Q: The target is an archaeal protein containing an AsnC/Lrp transcription regulator ligand-binding domain.

Target sequence: MPTAYVLINTEIGAEEEVLKQLRQMPPVKEAYLVYGVYDIVAKVEAESMDKLKETVSWNIRRLEKVRSTLTMLVMSPE

Starting binder: GRVRFRIIVHRWRNYDDGAYDLEEHAVNVVDFEMTLSDDPREFRRNIRRLIRSLRRNGIVISRAAARAFIRLFYRSQGIEVDDDDQ

A: All structures and binding outcomes here come from prediction rather than measurement.

Q: Is the binder's H10L variant predicted to be better, worse or tied?

A: Tied, so the starting binder remains the reference. Leucine gives up histidine's contact with target R61, but this position in the binder's first strand keeps its backbone hydrogen bond to target T69. That bond may matter more than the side chain.

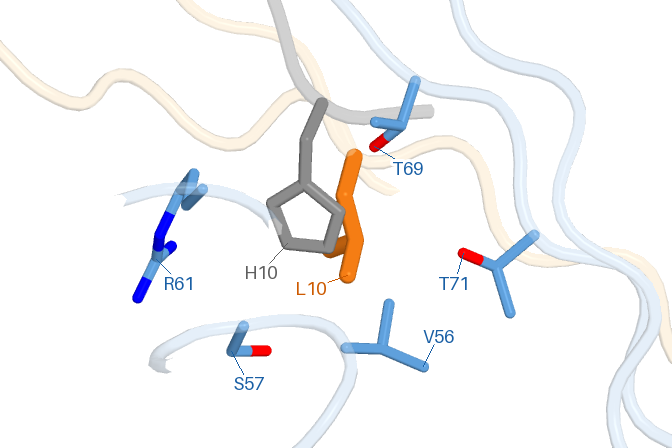
Binder H10L near target R61 and T69, with the old side chain gray, the new one orange and target residues blue. The close-ups each come from a single predicted structure, whose polar contacts are dashed; the discussion ignores those that don't recur across predictions.

Q: Which way does predicted binding move with D17P?

A: Sharply upward, and this design becomes the reference. The loop aspartate has no stable target contact, whereas proline grazes target W58, and binder L22 now settles against target K53, V56 and L73. Proline restricts backbone motion, so it may hold the loop in a shape that brings L22 to the target.

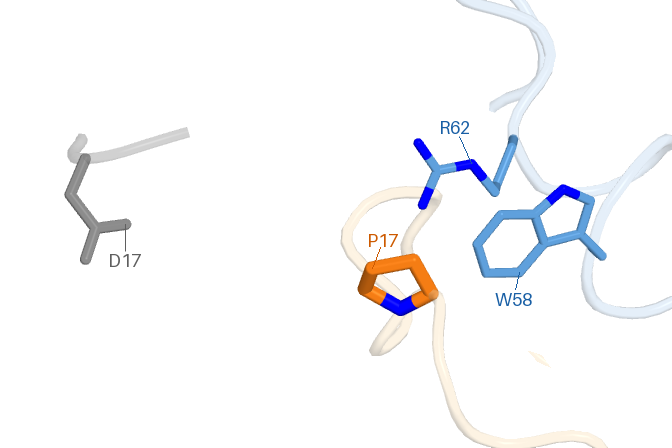
Binder D17P near target W58 and R62, with the old binder overlaid on the new pose.

Q: Is W12T+I70L expected to improve or spoil binding?

A: To improve it, and both substitutions enter the reference. In the loop, tryptophan only brushes target R61 and R67, while threonine lies against R67 and hydrogen-bonds to the backbone of target V66 and R67. A small polar residue plausibly suits that exposed backbone. Binder position 70, in the second helix, has no stable target contact before or after, but the credit cannot be divided.

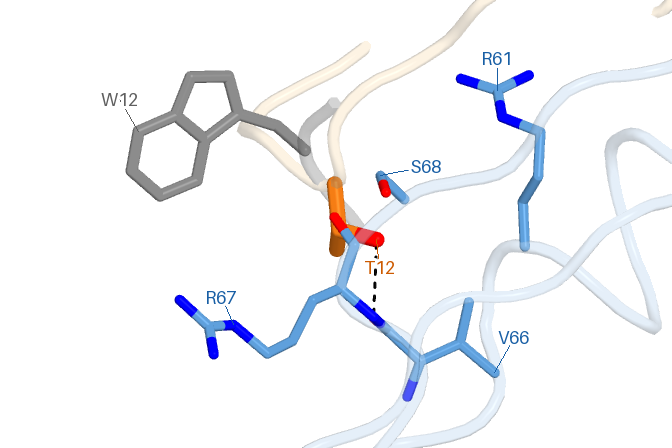
Binder W12T beside target R61, V66, R67 and S68.

Q: Does F5D reduce the binder's predicted affinity?

A: Yes, greatly. Phenylalanine in the first strand rests on target M72 and V74. Aspartate keeps V74 and hydrogen-bonds to target S76, but loses M72. The pose shifts and the strand pairing slips, with binder R6 bonding to target M75 instead of L73. The hydrophobic ring seems to help anchor the strand.

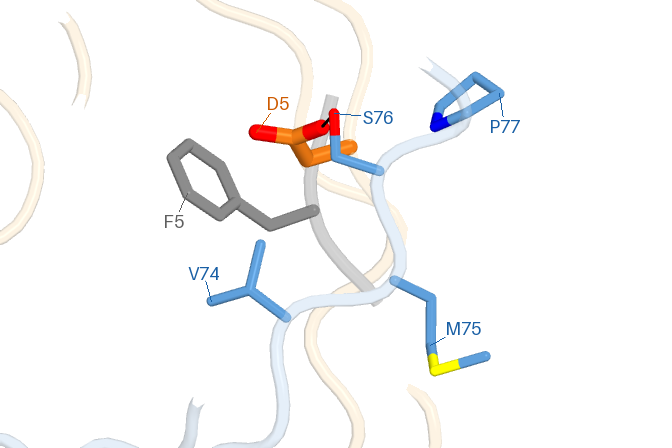
Binder F5D near target V74, M75 and S76, with the old binder overlaid on the new pose.

Q: How does P17D+L22F rate in the predictions: better, worse or tied?

A: Far worse. The binder loop loses proline's contact with target W58, and binder Y20 leaves target E54. Phenylalanine at 22 still meets target K53 and V56 but trades L73 for S57 and T71. Undoing the helpful proline is a likely cause, though L22F may contribute.

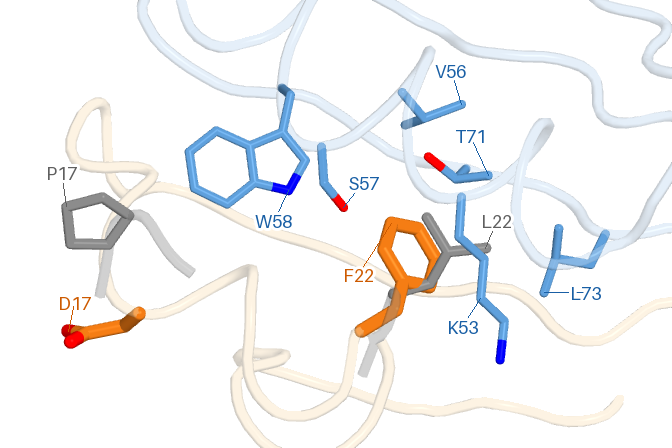
Binder P17D+L22F among target K53, V56, S57, W58, T71 and L73.

Q: In which direction does F5L take modelled binding?

A: Steeply downward. Leucine keeps the strand's contact with target V74 but not M72, and a new salt bridge from binder D21 to target K53 does not compensate. Being hydrophobic is apparently not enough here; the site seems to need phenylalanine's reach or shape.

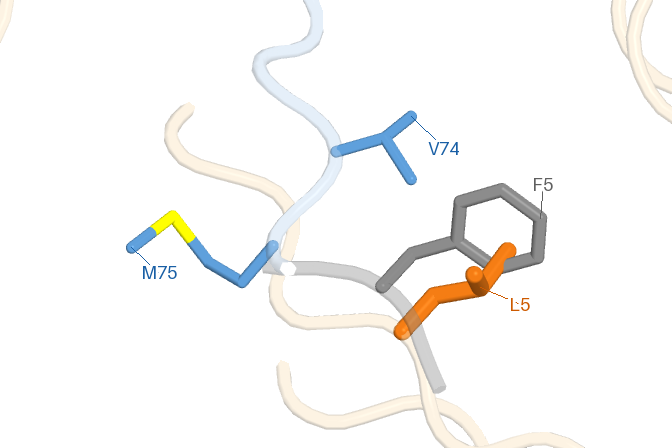
Binder F5L near target V74 and M75, with the old binder overlaid on the new pose.

Q: Does H10L+R75Y tend to help or harm predicted binding?

A: It harms it badly. Leucine at 10 keeps the strand's contacts with target R61 and T69. In the second helix, arginine's salt bridge to target E30 disappears, and tyrosine finds no lasting partner. Since H10L alone ties in the starting binder, the lost charge pair is the likelier cause, although no design isolates R75Y.

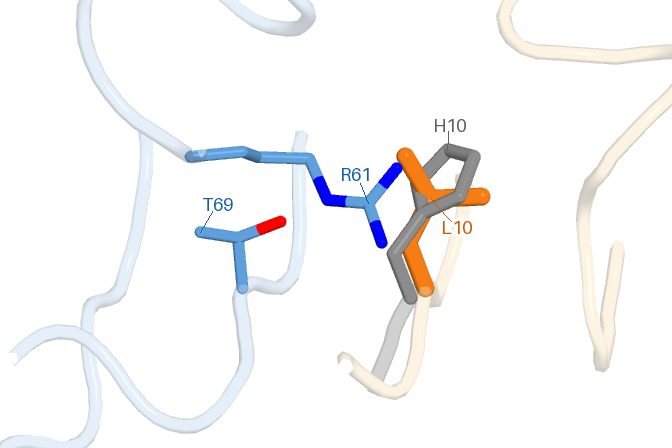
Binder H10L beside target R61 and T69.

Q: Does A65G+L72F lower the computed affinity?

A: Yes, by a lot. Both positions lie in the binder's second helix. Alanine sits against target L7, whereas glycine only skims L7 and Y35. Phenylalanine keeps leucine's contacts with target Y5, Y32 and V41 and extends to E30, A42 and K43. Glycine may loosen the helix and the ring may crowd its site, but this pair cannot separate those effects.

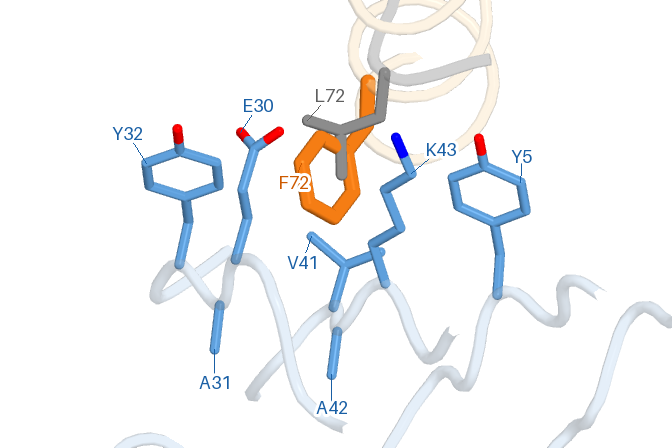
Binder L72F among target Y5, E30, Y32, V41, A42 and K43.

Q: Better, worse or tied: what is the prediction for F5E+Y15E?

A: Far worse. Like aspartate, glutamate at strand position 5 loses target M72 and hydrogen-bonds to target S76, and the pairing slips in the same way. Glutamate at loop position 15 also drops tyrosine's contact with target R62. Losing F5 could well be enough, judging by its single substitutions, so the cost of Y15E is unclear.

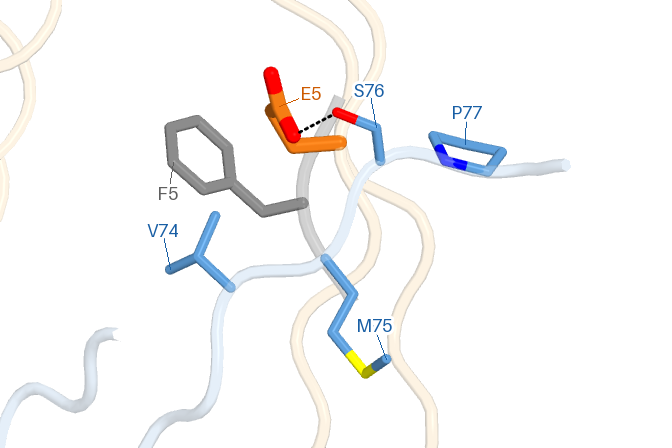
Binder F5E near target V74, M75 and S76, with the old binder overlaid on the new pose.

Q: Where does predicted binding go with V3T?

A: It stays about level, and the reference keeps valine. This residue, early in the first strand, has only a glancing contact with target S76, and the similarly shaped threonine has no stable one. There seems to be little to lose here.

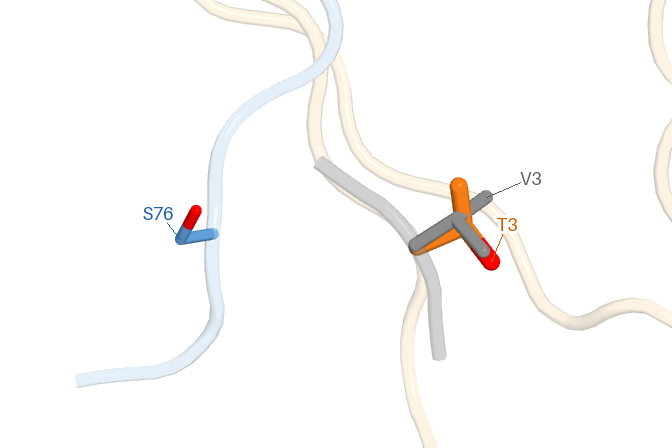
Binder V3T near target S76.

Q: Is T12D+F73W expected to strengthen or weaken binding?

A: To weaken it greatly. Aspartate keeps the loop's backbone pairing with target R67 but loses threonine's other hydrogen bonds to the V66 and R67 backbone, which fits its lack of a donor hydroxyl. In the second helix, tryptophan meets target Y5 and V74 just as phenylalanine does, with more bulk. Either substitution could be responsible.

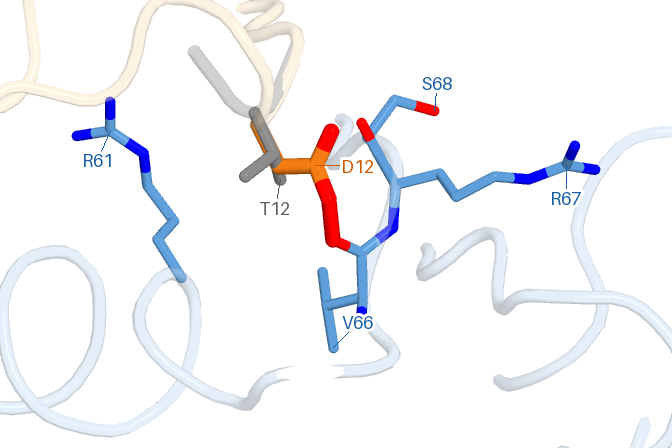
Binder T12D beside target R61, V66, R67 and S68.

Q: Does F73I reduce the modelled affinity?

A: Yes, severely. Phenylalanine in the second helix spans target Y5 and V74; isoleucine keeps Y5 but exchanges V74 for M72. Binder A65 also loses contact with target L7. A shorter, branched side chain probably cannot fill the space as the flat ring does.

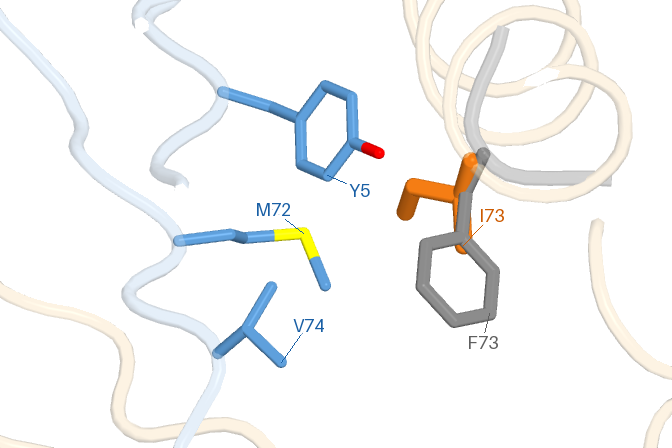
Binder F73I among target Y5, M72 and V74.

Q: Does V9E come out better, worse or tied in the predictions?

A: Better, and it joins the reference. Valine and glutamate at this strand position both lie against target L70. Elsewhere, binder L22 gains a backbone hydrogen bond to target R61 and binder I59 reaches target L70, while binder I61 leaves target Y38. The benefit may be indirect, since the contact at position 9 does not explain it.

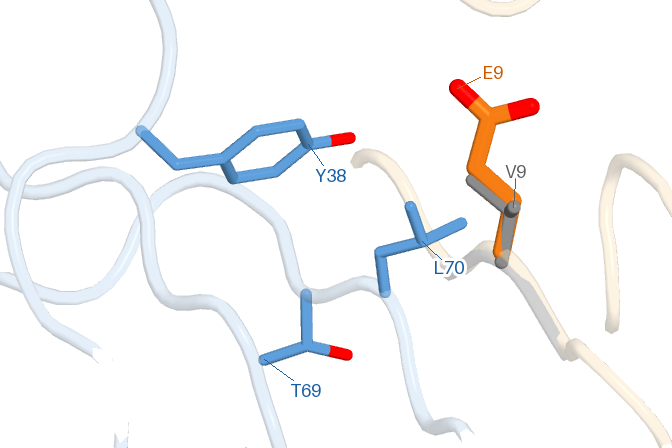
Binder V9E near target Y38, T69 and L70.

Q: Which way does Q77K shift computed binding?

A: Hardly at all, so the reference keeps glutamine. Neither side chain holds a target contact at this position in the second helix, which suggests that the added positive charge has nothing to engage.

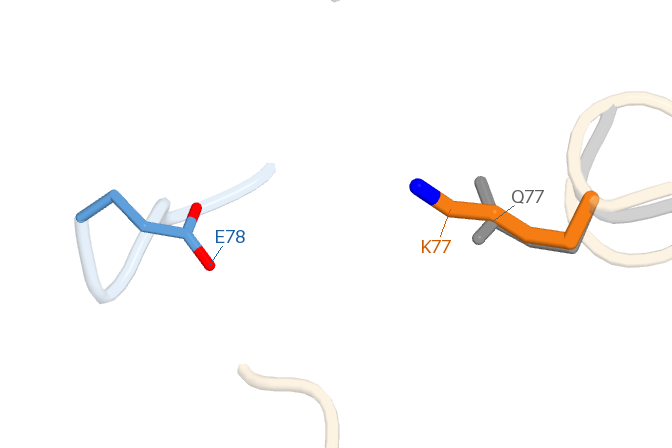
Binder Q77K shown with target E78.

Q: Does R4I tend to improve or spoil predicted binding?

A: It seems to do neither, and arginine stays. Both residues touch target M75 and pair with its backbone, and isoleucine does the same with target S76. A tie between such different side chains suggests that this strand position works mainly through its backbone.

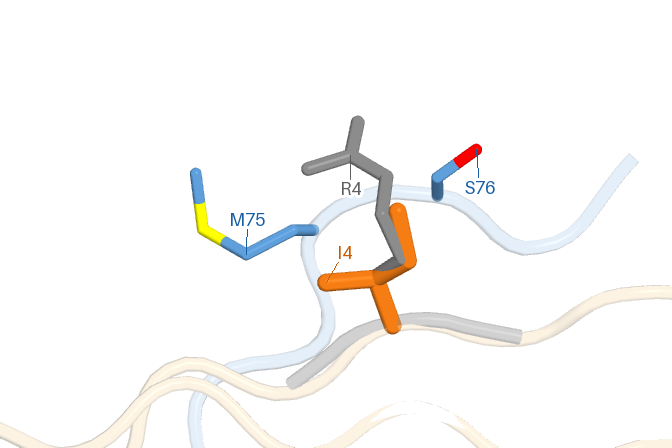
Binder R4I beside target M75 and S76.

Q: Does L72F on its own lower the expected affinity?

A: Yes, it does. The ring retains the helix's contacts with target Y5, Y32 and V41 and adds E30, so touching more residues need not mean fitting better. Leucine may simply match the space. The drop is smaller than with A65G+L72F, hinting that glycine has its own cost, although the reference differs between the two comparisons.

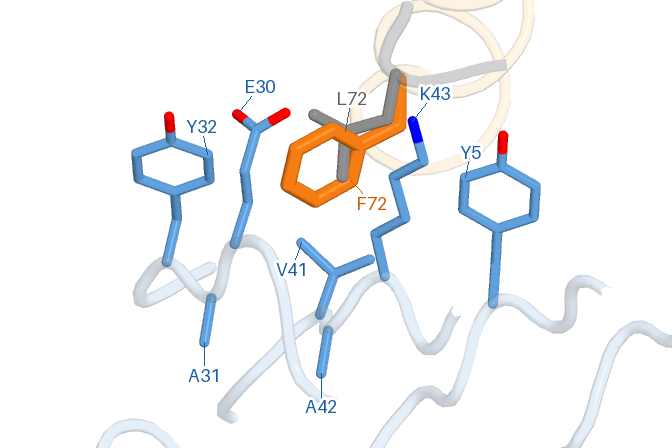
Binder L72F among target Y5, E30, Y32 and V41.

Q: Is Y15W+F73I computed to be better, worse or tied?

A: Far worse. Tryptophan in the loop fails to keep tyrosine's contact with target R62, and isoleucine in the helix again holds target Y5 but loses V74. F73I alone is very costly in an earlier reference, so this design says little about Y15W.

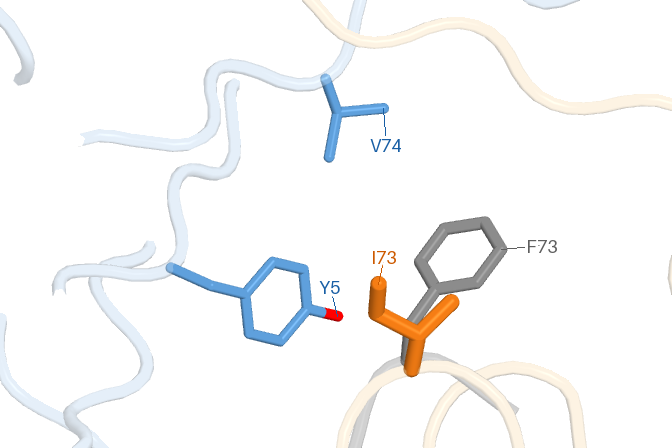
Binder F73I beside target Y5 and V74.

Q: In which direction does predicted binding move with L72Y?

A: Downward. Tyrosine keeps target Y5 and Y32 and reaches E30, but loses leucine's contact with V41. Phenylalanine at this helix position keeps V41 and still does worse than leucine, so aromatic bulk is a more consistent explanation than that lost contact.

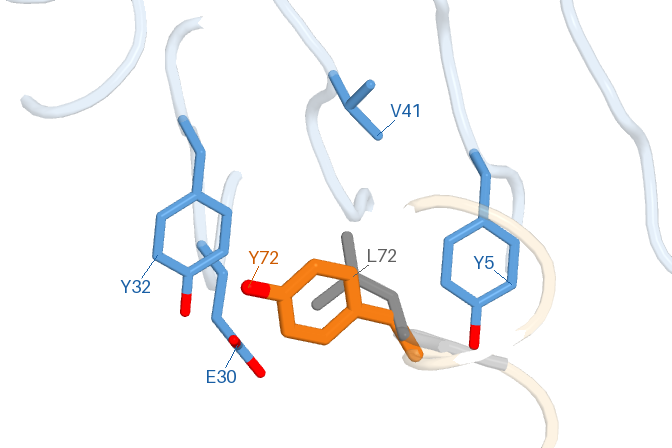
Binder L72Y among target Y5, E30, Y32 and V41.

Q: Is V60I+L72Y expected to help or harm binding?

A: To harm it. At loop position 60, valine and isoleucine both make only light contact with target V37 and Y38. Tyrosine at 72 now keeps target Y32 and V41 but loses Y5, and binder I61 leaves target L7. The outcome resembles L72Y alone, with no sign that V60I offsets it.

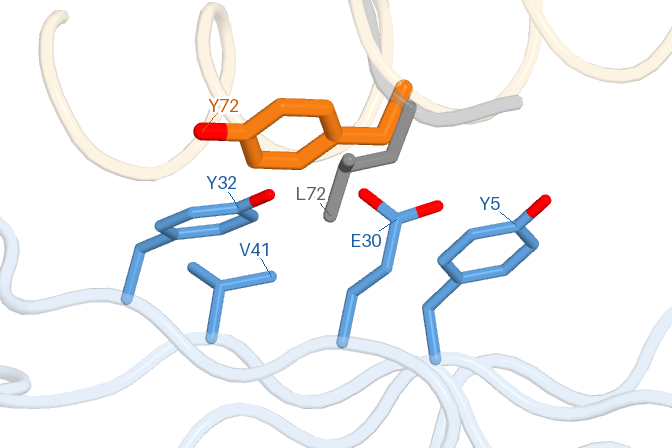
Binder L72Y near target Y5, E30, Y32 and V41.

Q: Which design is best overall?

A: The one carrying V9E+W12T+D17P+I70L. It is predicted to bind far better than the starting binder, and its interface is modelled with confidence.

Its sequence: GRVRFRIIEHRTRNYDPGAYDLEEHAVNVVDFEMTLSDDPREFRRNIRRLIRSLRRNGIVISRAAARAFLRLFYRSQGIEVDDDDQ

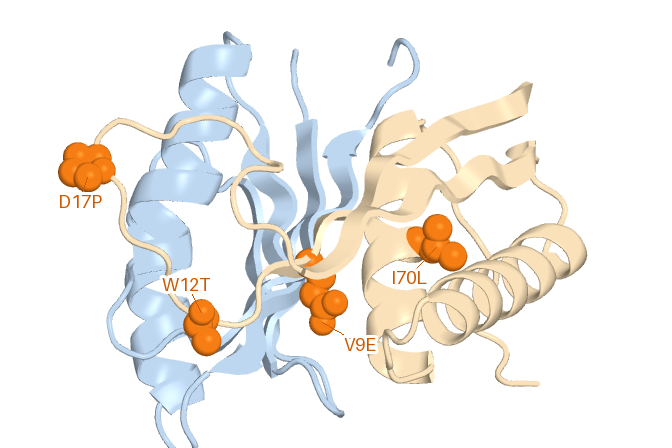
The whole final complex, with the target pale blue, the binder pale orange and the side chains that differ from the start as orange spheres.

Q: What does this target want from a binder?

A: The predictions favor a binder strand paired along the target's own, with backbone hydrogen bonds from binder R4, R6, I8 and H10 to target M75, L73, T71 and T69, continued by binder T12 to target R67. The side chains at binder positions 4 and 10 allow some change, as do those at the peripheral positions 3 and 77.

The hydrophobic contacts look more demanding. The predictions favor phenylalanine at binder position 5, over target M72 and V74, and at 73, over target Y5 and V74. At 72 they favor leucine, against target Y5, Y32 and V41. Binder I7 and F69 also cover this face, though no design varies them.

In the loop, they favor proline at 17, beside target W58, with binder L22 against target K53, V56 and L73. Glutamate is preferred to valine at strand position 9, for unclear reasons. Binder T12, Y15, L22, A65 and R75, with its salt bridge to target E30, look worth keeping, but that evidence comes only from paired substitutions.

The predictions argue against acidic residues or leucine at binder position 5, isoleucine at 73, and phenylalanine or tyrosine at 72. At these sites, a side chain seems to need the matching size and shape as well as hydrophobic character.